Biochemist: The target is an Activator of Hsp90 ATPase homologue 1/2-like C-terminal domain-containing protein from Brachybacterium: MSVTTMHVTQSVRITASREAVWRAFREHASQWWGAPYSLLDADGTEIEMPMEIGAPIIEHSGSHRAAWGILTEVDHERVYAWTGNMGMGGASWGTVTYEFADEDESTRVTVVHAQMAEIPDQVVAGYDAGWRDLNERLRLFVEEGETYGFTGKNTAPPSVS

The starting minibinder is: MDDDVDFEEEGYDPDSPVDLLRALYLLRRRYRKNPDFDLDKNLRKLLKFFGFDPNDEELVEYFKRYVQRGYRRR

This is the structural model for those sequences.
Amino acid sequence: MSVTTMHVTQSVRITASREAVWRAFREHASQWWGAPYSLLDADGTEIEMPMEIGAPIIEHSGSHRAAWGILTEVDHERVYAWTGNMGMGGASWGTVTYEFADEDESTRVTVVHAQMAEIPDQVVAGYDAGWRDLNERLRLFVEEGETYGFTGKNTAPPSVS
Amino acid sequence: MDDDVDFEEEGYDPDSPVDLLRALYLLRRRYRKNPDFDLDKNLRKLLKFFGFDPNDEELVEYFKRYVQRGYRRR
């Protein structure tokens, strides 16, 4: 399996202030960033979004802990970025950058994910769809109070038996 | 104990990238709950269903690591 370069950009408009969207992103990720995008057992998964450069973004479920990566940039209510392996199955290195911009009385959230990875070409399209879904989950959490993952009302993956 | 998955009967869409992730998540749950779950066999069934080559050993190994991350078996 060769190393590939992946680049995904997804954007969503959220009818809320930048402060409200930033708070939801940073303080409530456990409620909207759920299955199937978590690394660990989704039941009781918690995600720590630090504010100190160099601190790890840590997902934990019970005693299990996994780092998404290391925080590389924070501009309060405007930018949140980290570098890491992103939980991929092979050797990888990349960045995720979230940007929060005013758009009239709403907020535009843009995520840019750039990665060098041992990753099957067939899976790259899945990341594009996944980031779009996560942005929609953030929007629904902020605008409607909907929750995802293994906490809240939308916790079960569809069609699991 | 046959815990094998039939992705067509379970209603997965082989053309859906999100359903691929959902199927991988299902295999992770089966793997974690059942010590006798044959991950290799069921992962190759998943690969075939979603249009991958089930005999591509690099893909099999990649998706095994993807399924097993965050959980270690002895």

Where do they meet?

Structural biologist: The binder's helix 1 lies against target A35 through D41, with binder Y25 on A35, P36 and F150. Binder helix 3 covers target M1, G89, P120 and V123, and the following loop reaches target G87 and H64. All structures and binding effects here are computed predictions, not experimental findings.

Biochemist: Binder Y66, in helix 3, grazes target G89 and Y127. Is Y66->R predicted to improve, impair or maintain binding?

Structural biologist: It is expected to maintain it. The arginine hydrogen-bonds to target Y127 without apparent benefit, so the starting design remains the current lead.

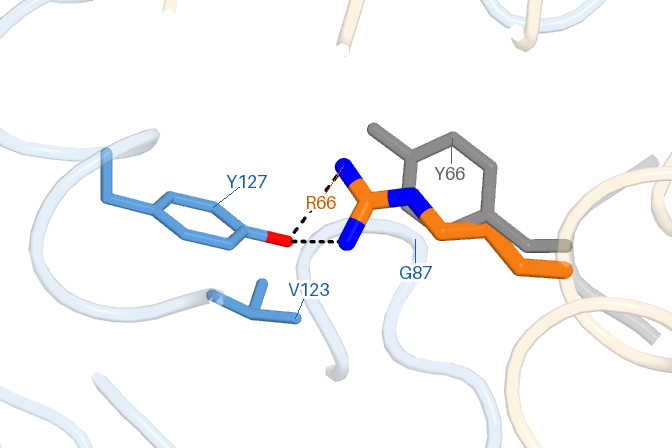
Y66->R near target G87, V123 and Y127, with the old side chain gray, the new one orange and target residues blue. Throughout, dashed lines are the polar contacts of just the one model drawn; the description keeps to bonds found in a majority of the models.

Biochemist: Binder R32, in helix 1, rests against target D41. Should we expect improvement from R32->H?

Structural biologist: No, expect no meaningful change. Histidine keeps that contact and hydrogen-bonds to the aspartate, so a shorter polar residue seems sufficient.

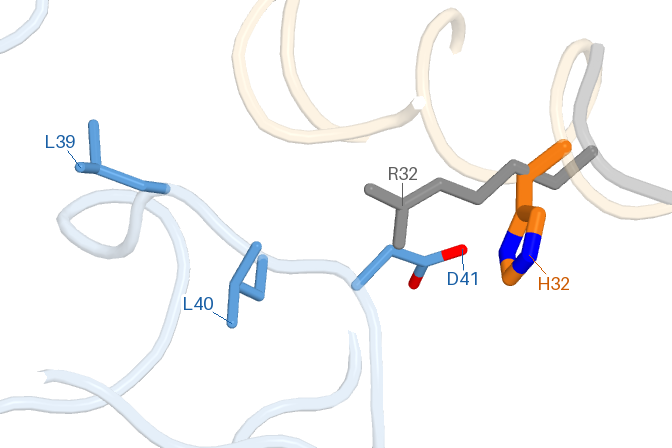
R32->H beside target L39, L40 and D41.

Biochemist: Binder F63 sits on target V123, while binder Y66 skims the surface. True or false: F63->A/Y66->F costs predicted binding.

Structural biologist: True, a loss is predicted. The mutant cannot be placed reliably, so its contacts are unknown. Losing hydrophobic cover over target V123 is plausible, but neither mutation is isolated.

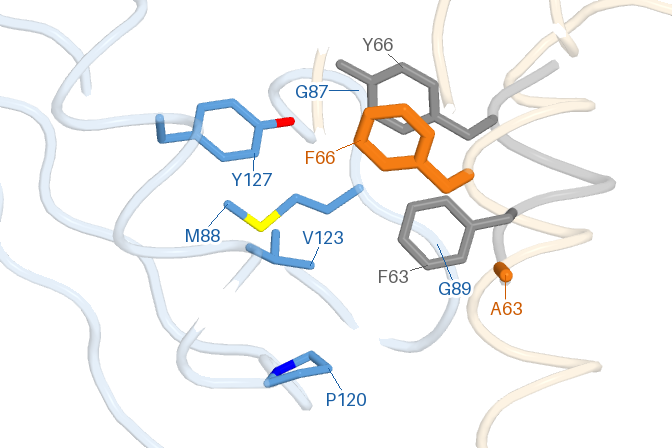
F63->A/Y66->F near target G89, P120, V123 and Y127.

Biochemist: Binder E58, in helix 3, touches target M1 and hydrogen-bonds to its backbone. What is your estimate for E58->D?

Structural biologist: Binding is expected to hold. The shorter aspartate loses steady contact, suggesting that bond is dispensable, though new contacts elsewhere may compensate.

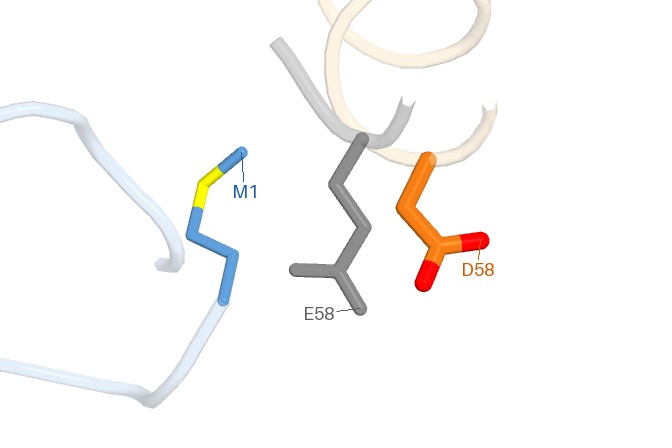
E58->D beside target M1.

Biochemist: Binder loop residue E10 has no stable contact, and binder R32 meets target D41. Would E10->D/R32->K help?

Structural biologist: No real change is expected. Both mutations preserve charge, but the pose is too uncertain to interpret.

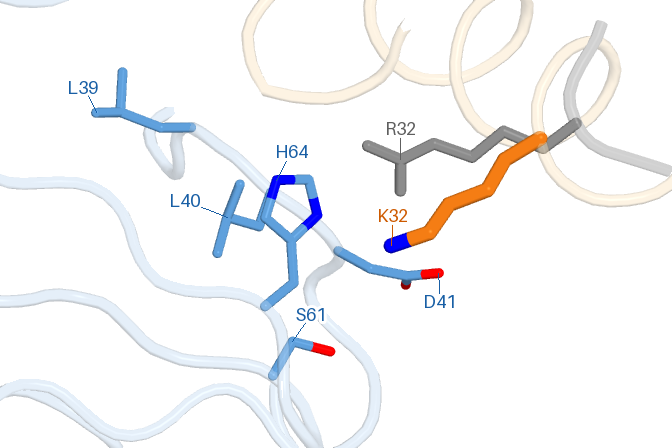
R32->K near target L39, L40, D41 and H64.

Biochemist: Binder P17, in helix 1, brushes target A125, G126 and A129. True or false: P17->M is expected to weaken binding.

Structural biologist: False, predicted binding is retained. Methionine settles against target G126, apparently adding little. The current lead is still the starting design.

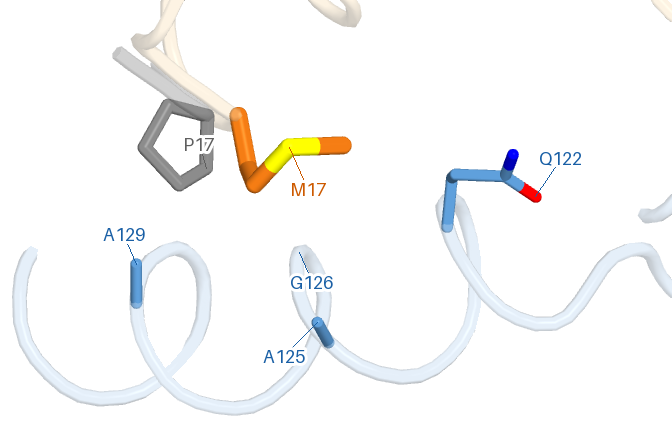
P17->M near target A125, G126 and A129.

Biochemist: Binder G70, in the loop after helix 3, hydrogen-bonds through its backbone to target H64. How would you rate G70->H?

Structural biologist: It is predicted to improve binding, and becomes the current lead. Histidine lies against target A66, and binder R69 gains a hydrogen bond to the backbone of target M88. A side chain probably covers surface that glycine leaves bare.

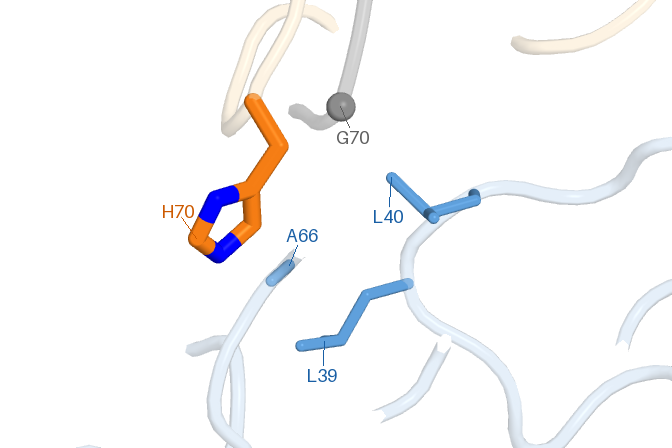
G70->H beside target L39, L40 and A66.

Biochemist: Binder Y25 now contacts target A35, P36 and D41 and hydrogen-bonds to the F150 backbone, while binder H70 touches target A66. Should Y25->I/H70->R help?

Structural biologist: No, expect a decline. Isoleucine keeps only target P36 and D41, and arginine finds no lasting partner. Either could be responsible.

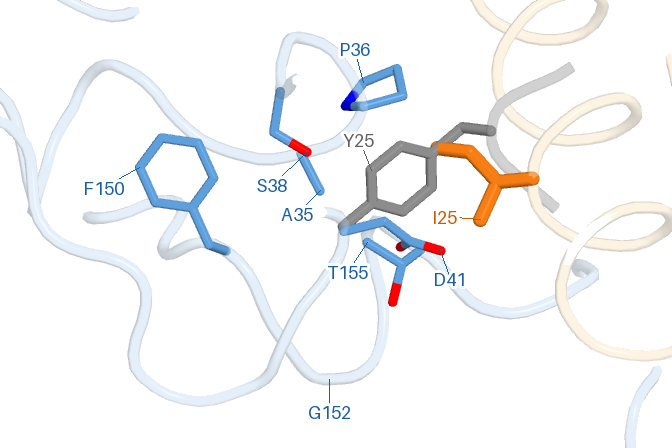
Y25->I near target A35, P36, D41 and F150.

Biochemist: True or false: Y25->I alone, replacing that same ring, costs predicted binding.

Structural biologist: True, the model predicts a loss. Contacts with target A35 and F150 disappear, and binder R28 releases target S38 and L39. A short, branched side chain probably cannot span this patch as a ring does.

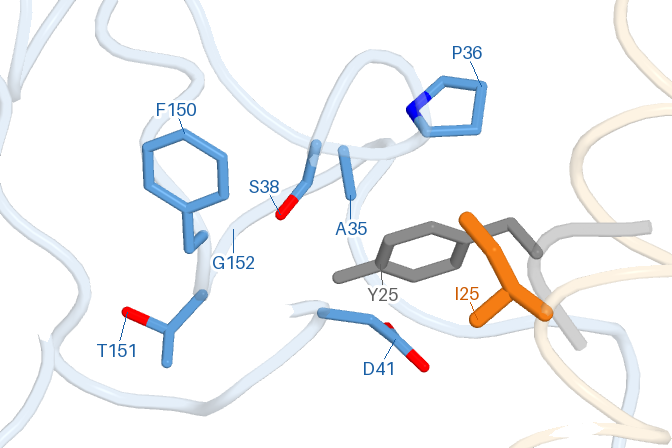
Y25->I near target A35, P36, S38 and F150.

Biochemist: Binder loop residue Y12 grazes target K153, and binder E58 holds target M1. Your estimate for Y12->E/E58->M?

Structural biologist: Modelled binding is maintained. The new glutamate makes no steady contact, while methionine leans on target M1 without the hydrogen bond, again suggesting that bond is optional.

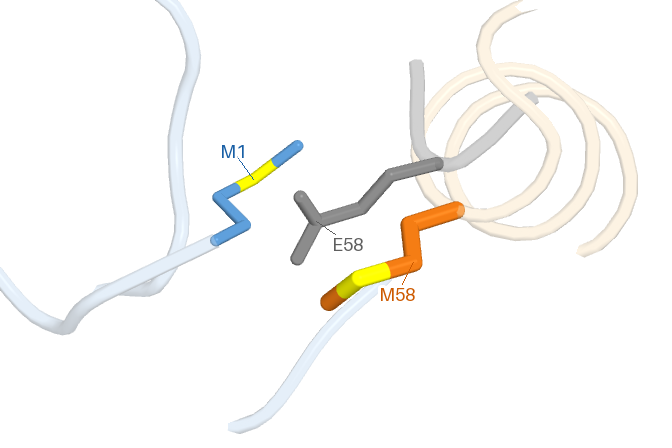
E58->M beside target M1.

Biochemist: Binder Y62, in helix 3, contacts target M1, G89, E118 and P120, hydrogen-bonding to the E118 backbone. Binder R69 touches target G87 and bonds to the M88 backbone. Would Y62->F/R69->Y be an improvement?

Structural biologist: No, expect about the same. Phenylalanine loses the hydrogen bond but lies on target M1, I119, P120 and V123. Tyrosine bonds to target N85 and covers G87 and G89, while binder R65 loses target G89. Gains and losses may cancel.

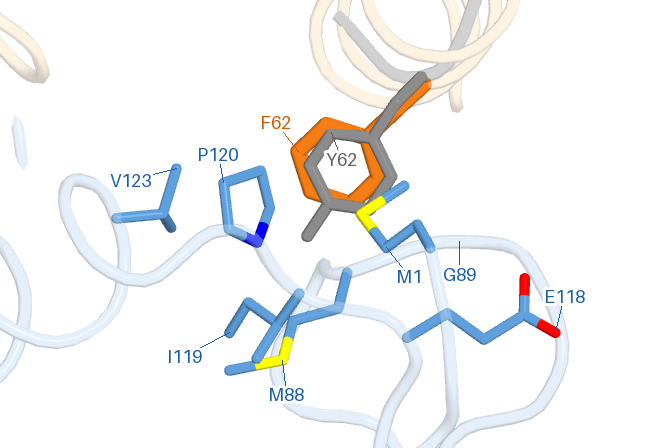
Y62->F among target M1, E118, I119, P120 and V123.

Biochemist: Binder R28, in helix 1, touches target L39, salt-bridges to D41 and bonds to the S38 backbone. Binder H70 rests on target A66. True or false: R28->F/H70->F is expected to sacrifice binding.

Structural biologist: True, predicted binding falls, and no dependable pose emerges. Phenylalanine cannot replace arginine's polar bonds, which may explain it, but the mutation at binder position 70 could also contribute.

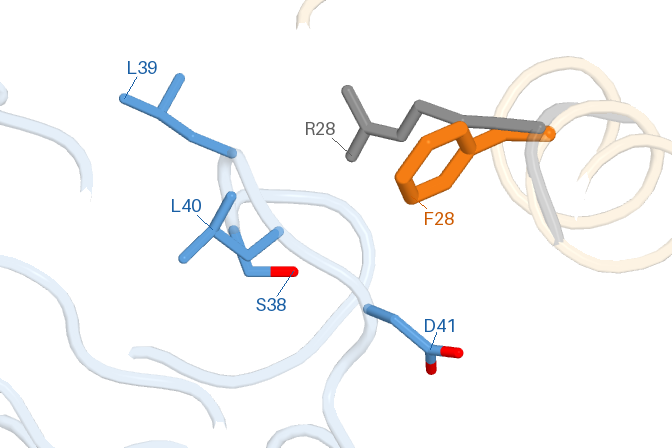
R28->F near target S38, L39, L40 and D41.

Biochemist: What about H70->L alone, at that contact with target A66?

Structural biologist: It is predicted to maintain binding. Leucine covers target L39, L40 and A66, suggesting that packing matters here more than histidine's polarity. The current lead keeps histidine.

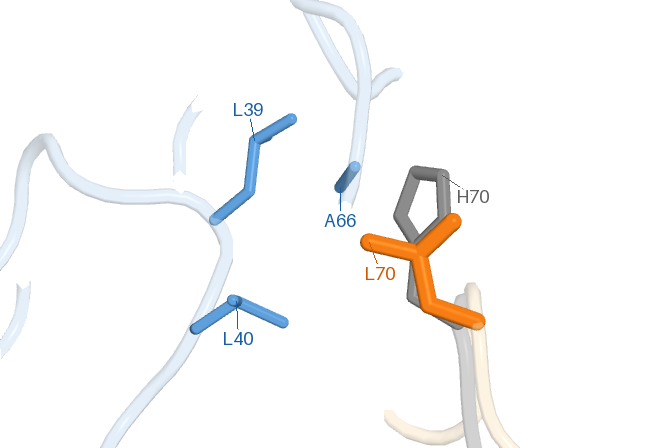
H70->L beside target L39, L40 and A66.

Biochemist: Binder L21, in helix 1, touches target P36, Y37 and G126, and binder Y62 sits among target M1, G89, E118 and P120. Should we expect a gain from L21->A/Y62->W?

Structural biologist: Yes, a large predicted gain, making this mutant the current lead. Alanine keeps only target P36. Tryptophan retains tyrosine's contacts, including the backbone hydrogen bond, and adds target M88 and I119. The larger ring may fill this site better, and alanine may ease crowding, but their contributions cannot be separated.

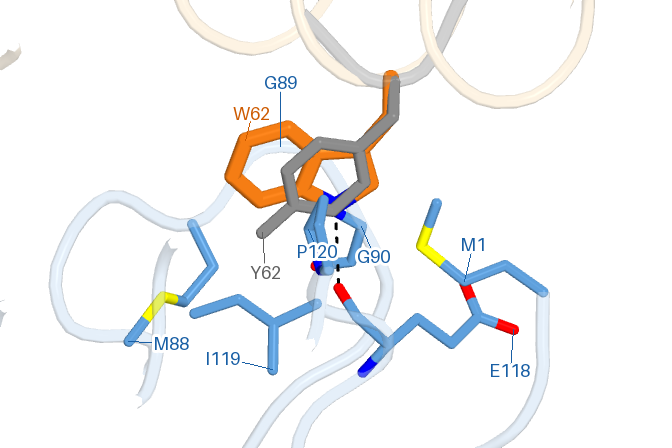
Y62->W among target M1, M88, G89, E118, I119 and P120.

Biochemist: Binder R32 now salt-bridges to target D41. Binder loop residue Y71 touches target L40, D41 and H64 and hydrogen-bonds to D41. True or false: R32->H/Y71->K costs predicted binding.

Structural biologist: False, binding is predicted to hold. Histidine bonds to target D41, while lysine only skims H64. Neither the salt bridge nor the tyrosine's contacts appear essential.

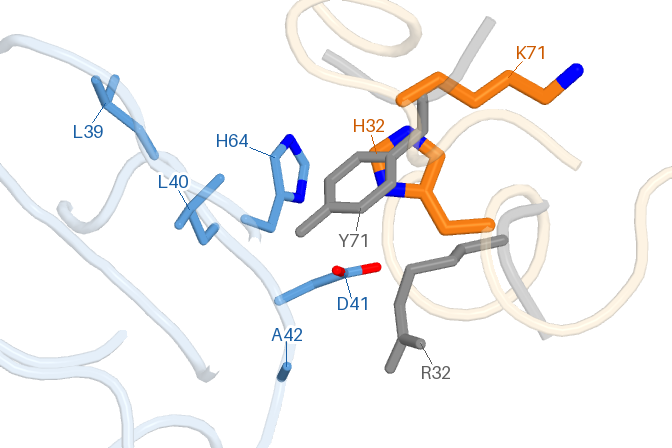
R32->H/Y71->K near target L40, D41 and H64.

Biochemist: Binder D19, in helix 1, has a glancing contact with target P158. Which way does D19->R go?

Structural biologist: It is expected to impair binding. Arginine finds no steady partner, and binder R29 and R32 stop packing against target D41, though they gain other contacts. These shifts do not clearly explain the decline.

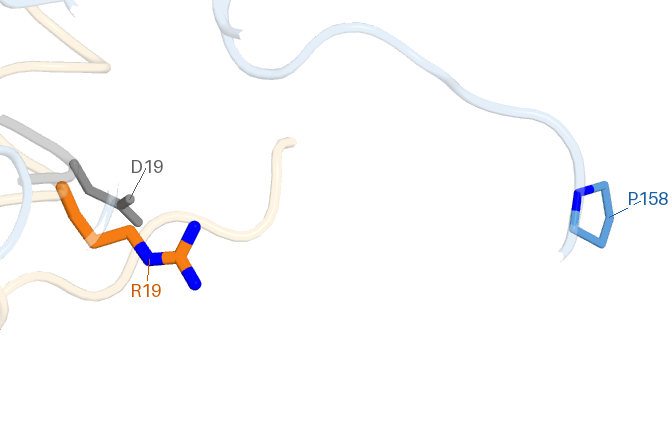
D19->R near target P158.

Biochemist: Binder P17 now lies on target G126 and A129, and binder Y25 still bonds to the backbone of target F150. Would P17->D/Y25->F improve things?

Structural biologist: No, expect little difference. Aspartate keeps target G126. Phenylalanine loses the hydrogen bond but still covers target A35, P36 and D41. Given the isoleucine result, the ring probably matters more than the hydroxyl.

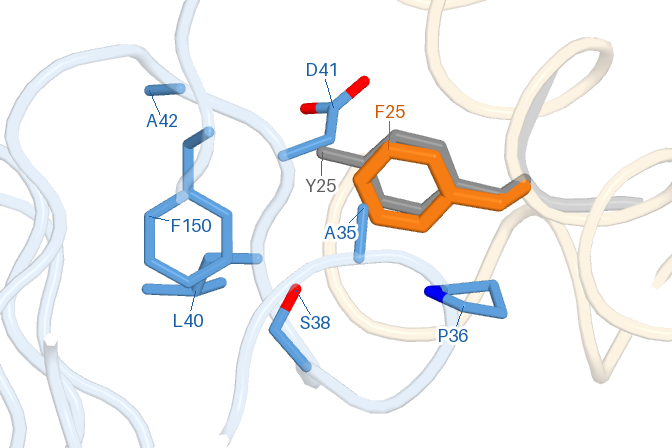
Y25->F near target A35, P36, D41 and F150.

Biochemist: Binder E10 grazes target P158, and binder L26, in helix 1, has no stable contact. True or false: E10->L/L26->Y costs predicted binding.

Structural biologist: False, predicted binding improves, and this becomes the current lead. Both new side chains lie against target P157. The backbone of binder E9, L10 and G11 hydrogen-bonds to target S159, and binder R22 bonds to the backbone of target A156. Hydrophobic packing around the proline probably helps secure the target's C-terminal tail, though neither mutation is isolated.

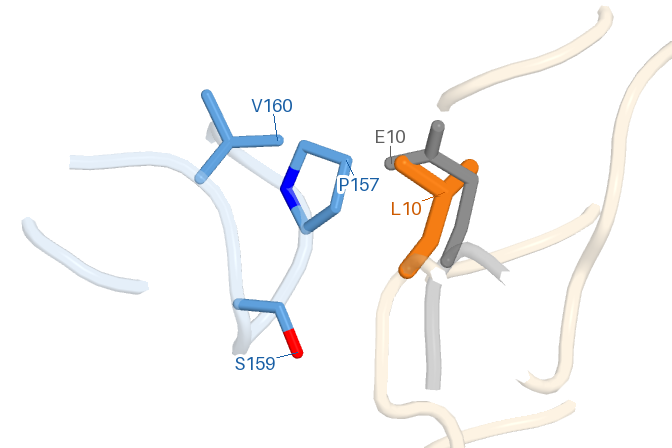
E10->L beside target P157, S159 and V160.

Biochemist: Which design comes out best overall?

Structural biologist: That one, carrying E10->L/L21->A/L26->Y/Y62->W/G70->H. It is predicted to bind far better than the start, with a confidently modelled interface: MDDDVDFEELGYDPDSPVDLARALYYLRRRYRKNPDFDLDKNLRKLLKFFGFDPNDEELVEWFKRYVQRHYRRR

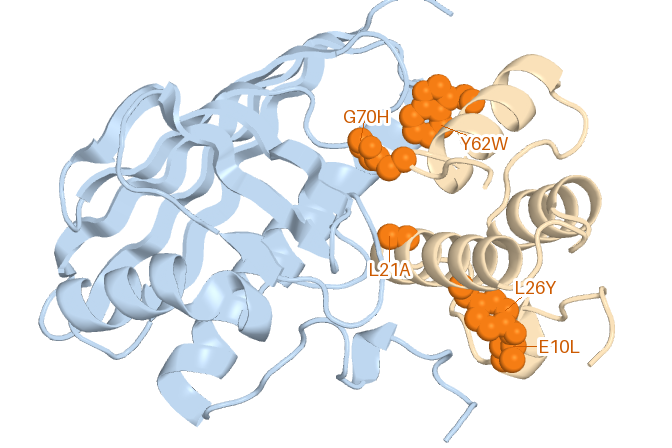
The final complex, with the target pale blue, the binder pale orange and side chains that differ from the start as orange spheres.

Biochemist: So what does this target want from a binder?

Structural biologist: The predictions favor an aromatic ring at binder position 25, over target A35 and P36, and tryptophan at binder 62, against target M1, I119 and P120, paired with alanine at binder 21. Binder 70 does well with histidine or leucine near target L39, L40 and A66. Leucine at binder 10 and tyrosine at binder 26 together extend the interface to target P157.

They also favor keeping binder F63 on target V123 and binder R28 at target D41, although that evidence comes from double mutants with uncertain poses. Binder positions 17, 32 and 58 look tolerant. Avoid isoleucine at binder 25, arginine at binder 19 and a return to glycine at binder 70. Overall, covering the target's nonpolar patches appears to matter more than adding isolated hydrogen bonds.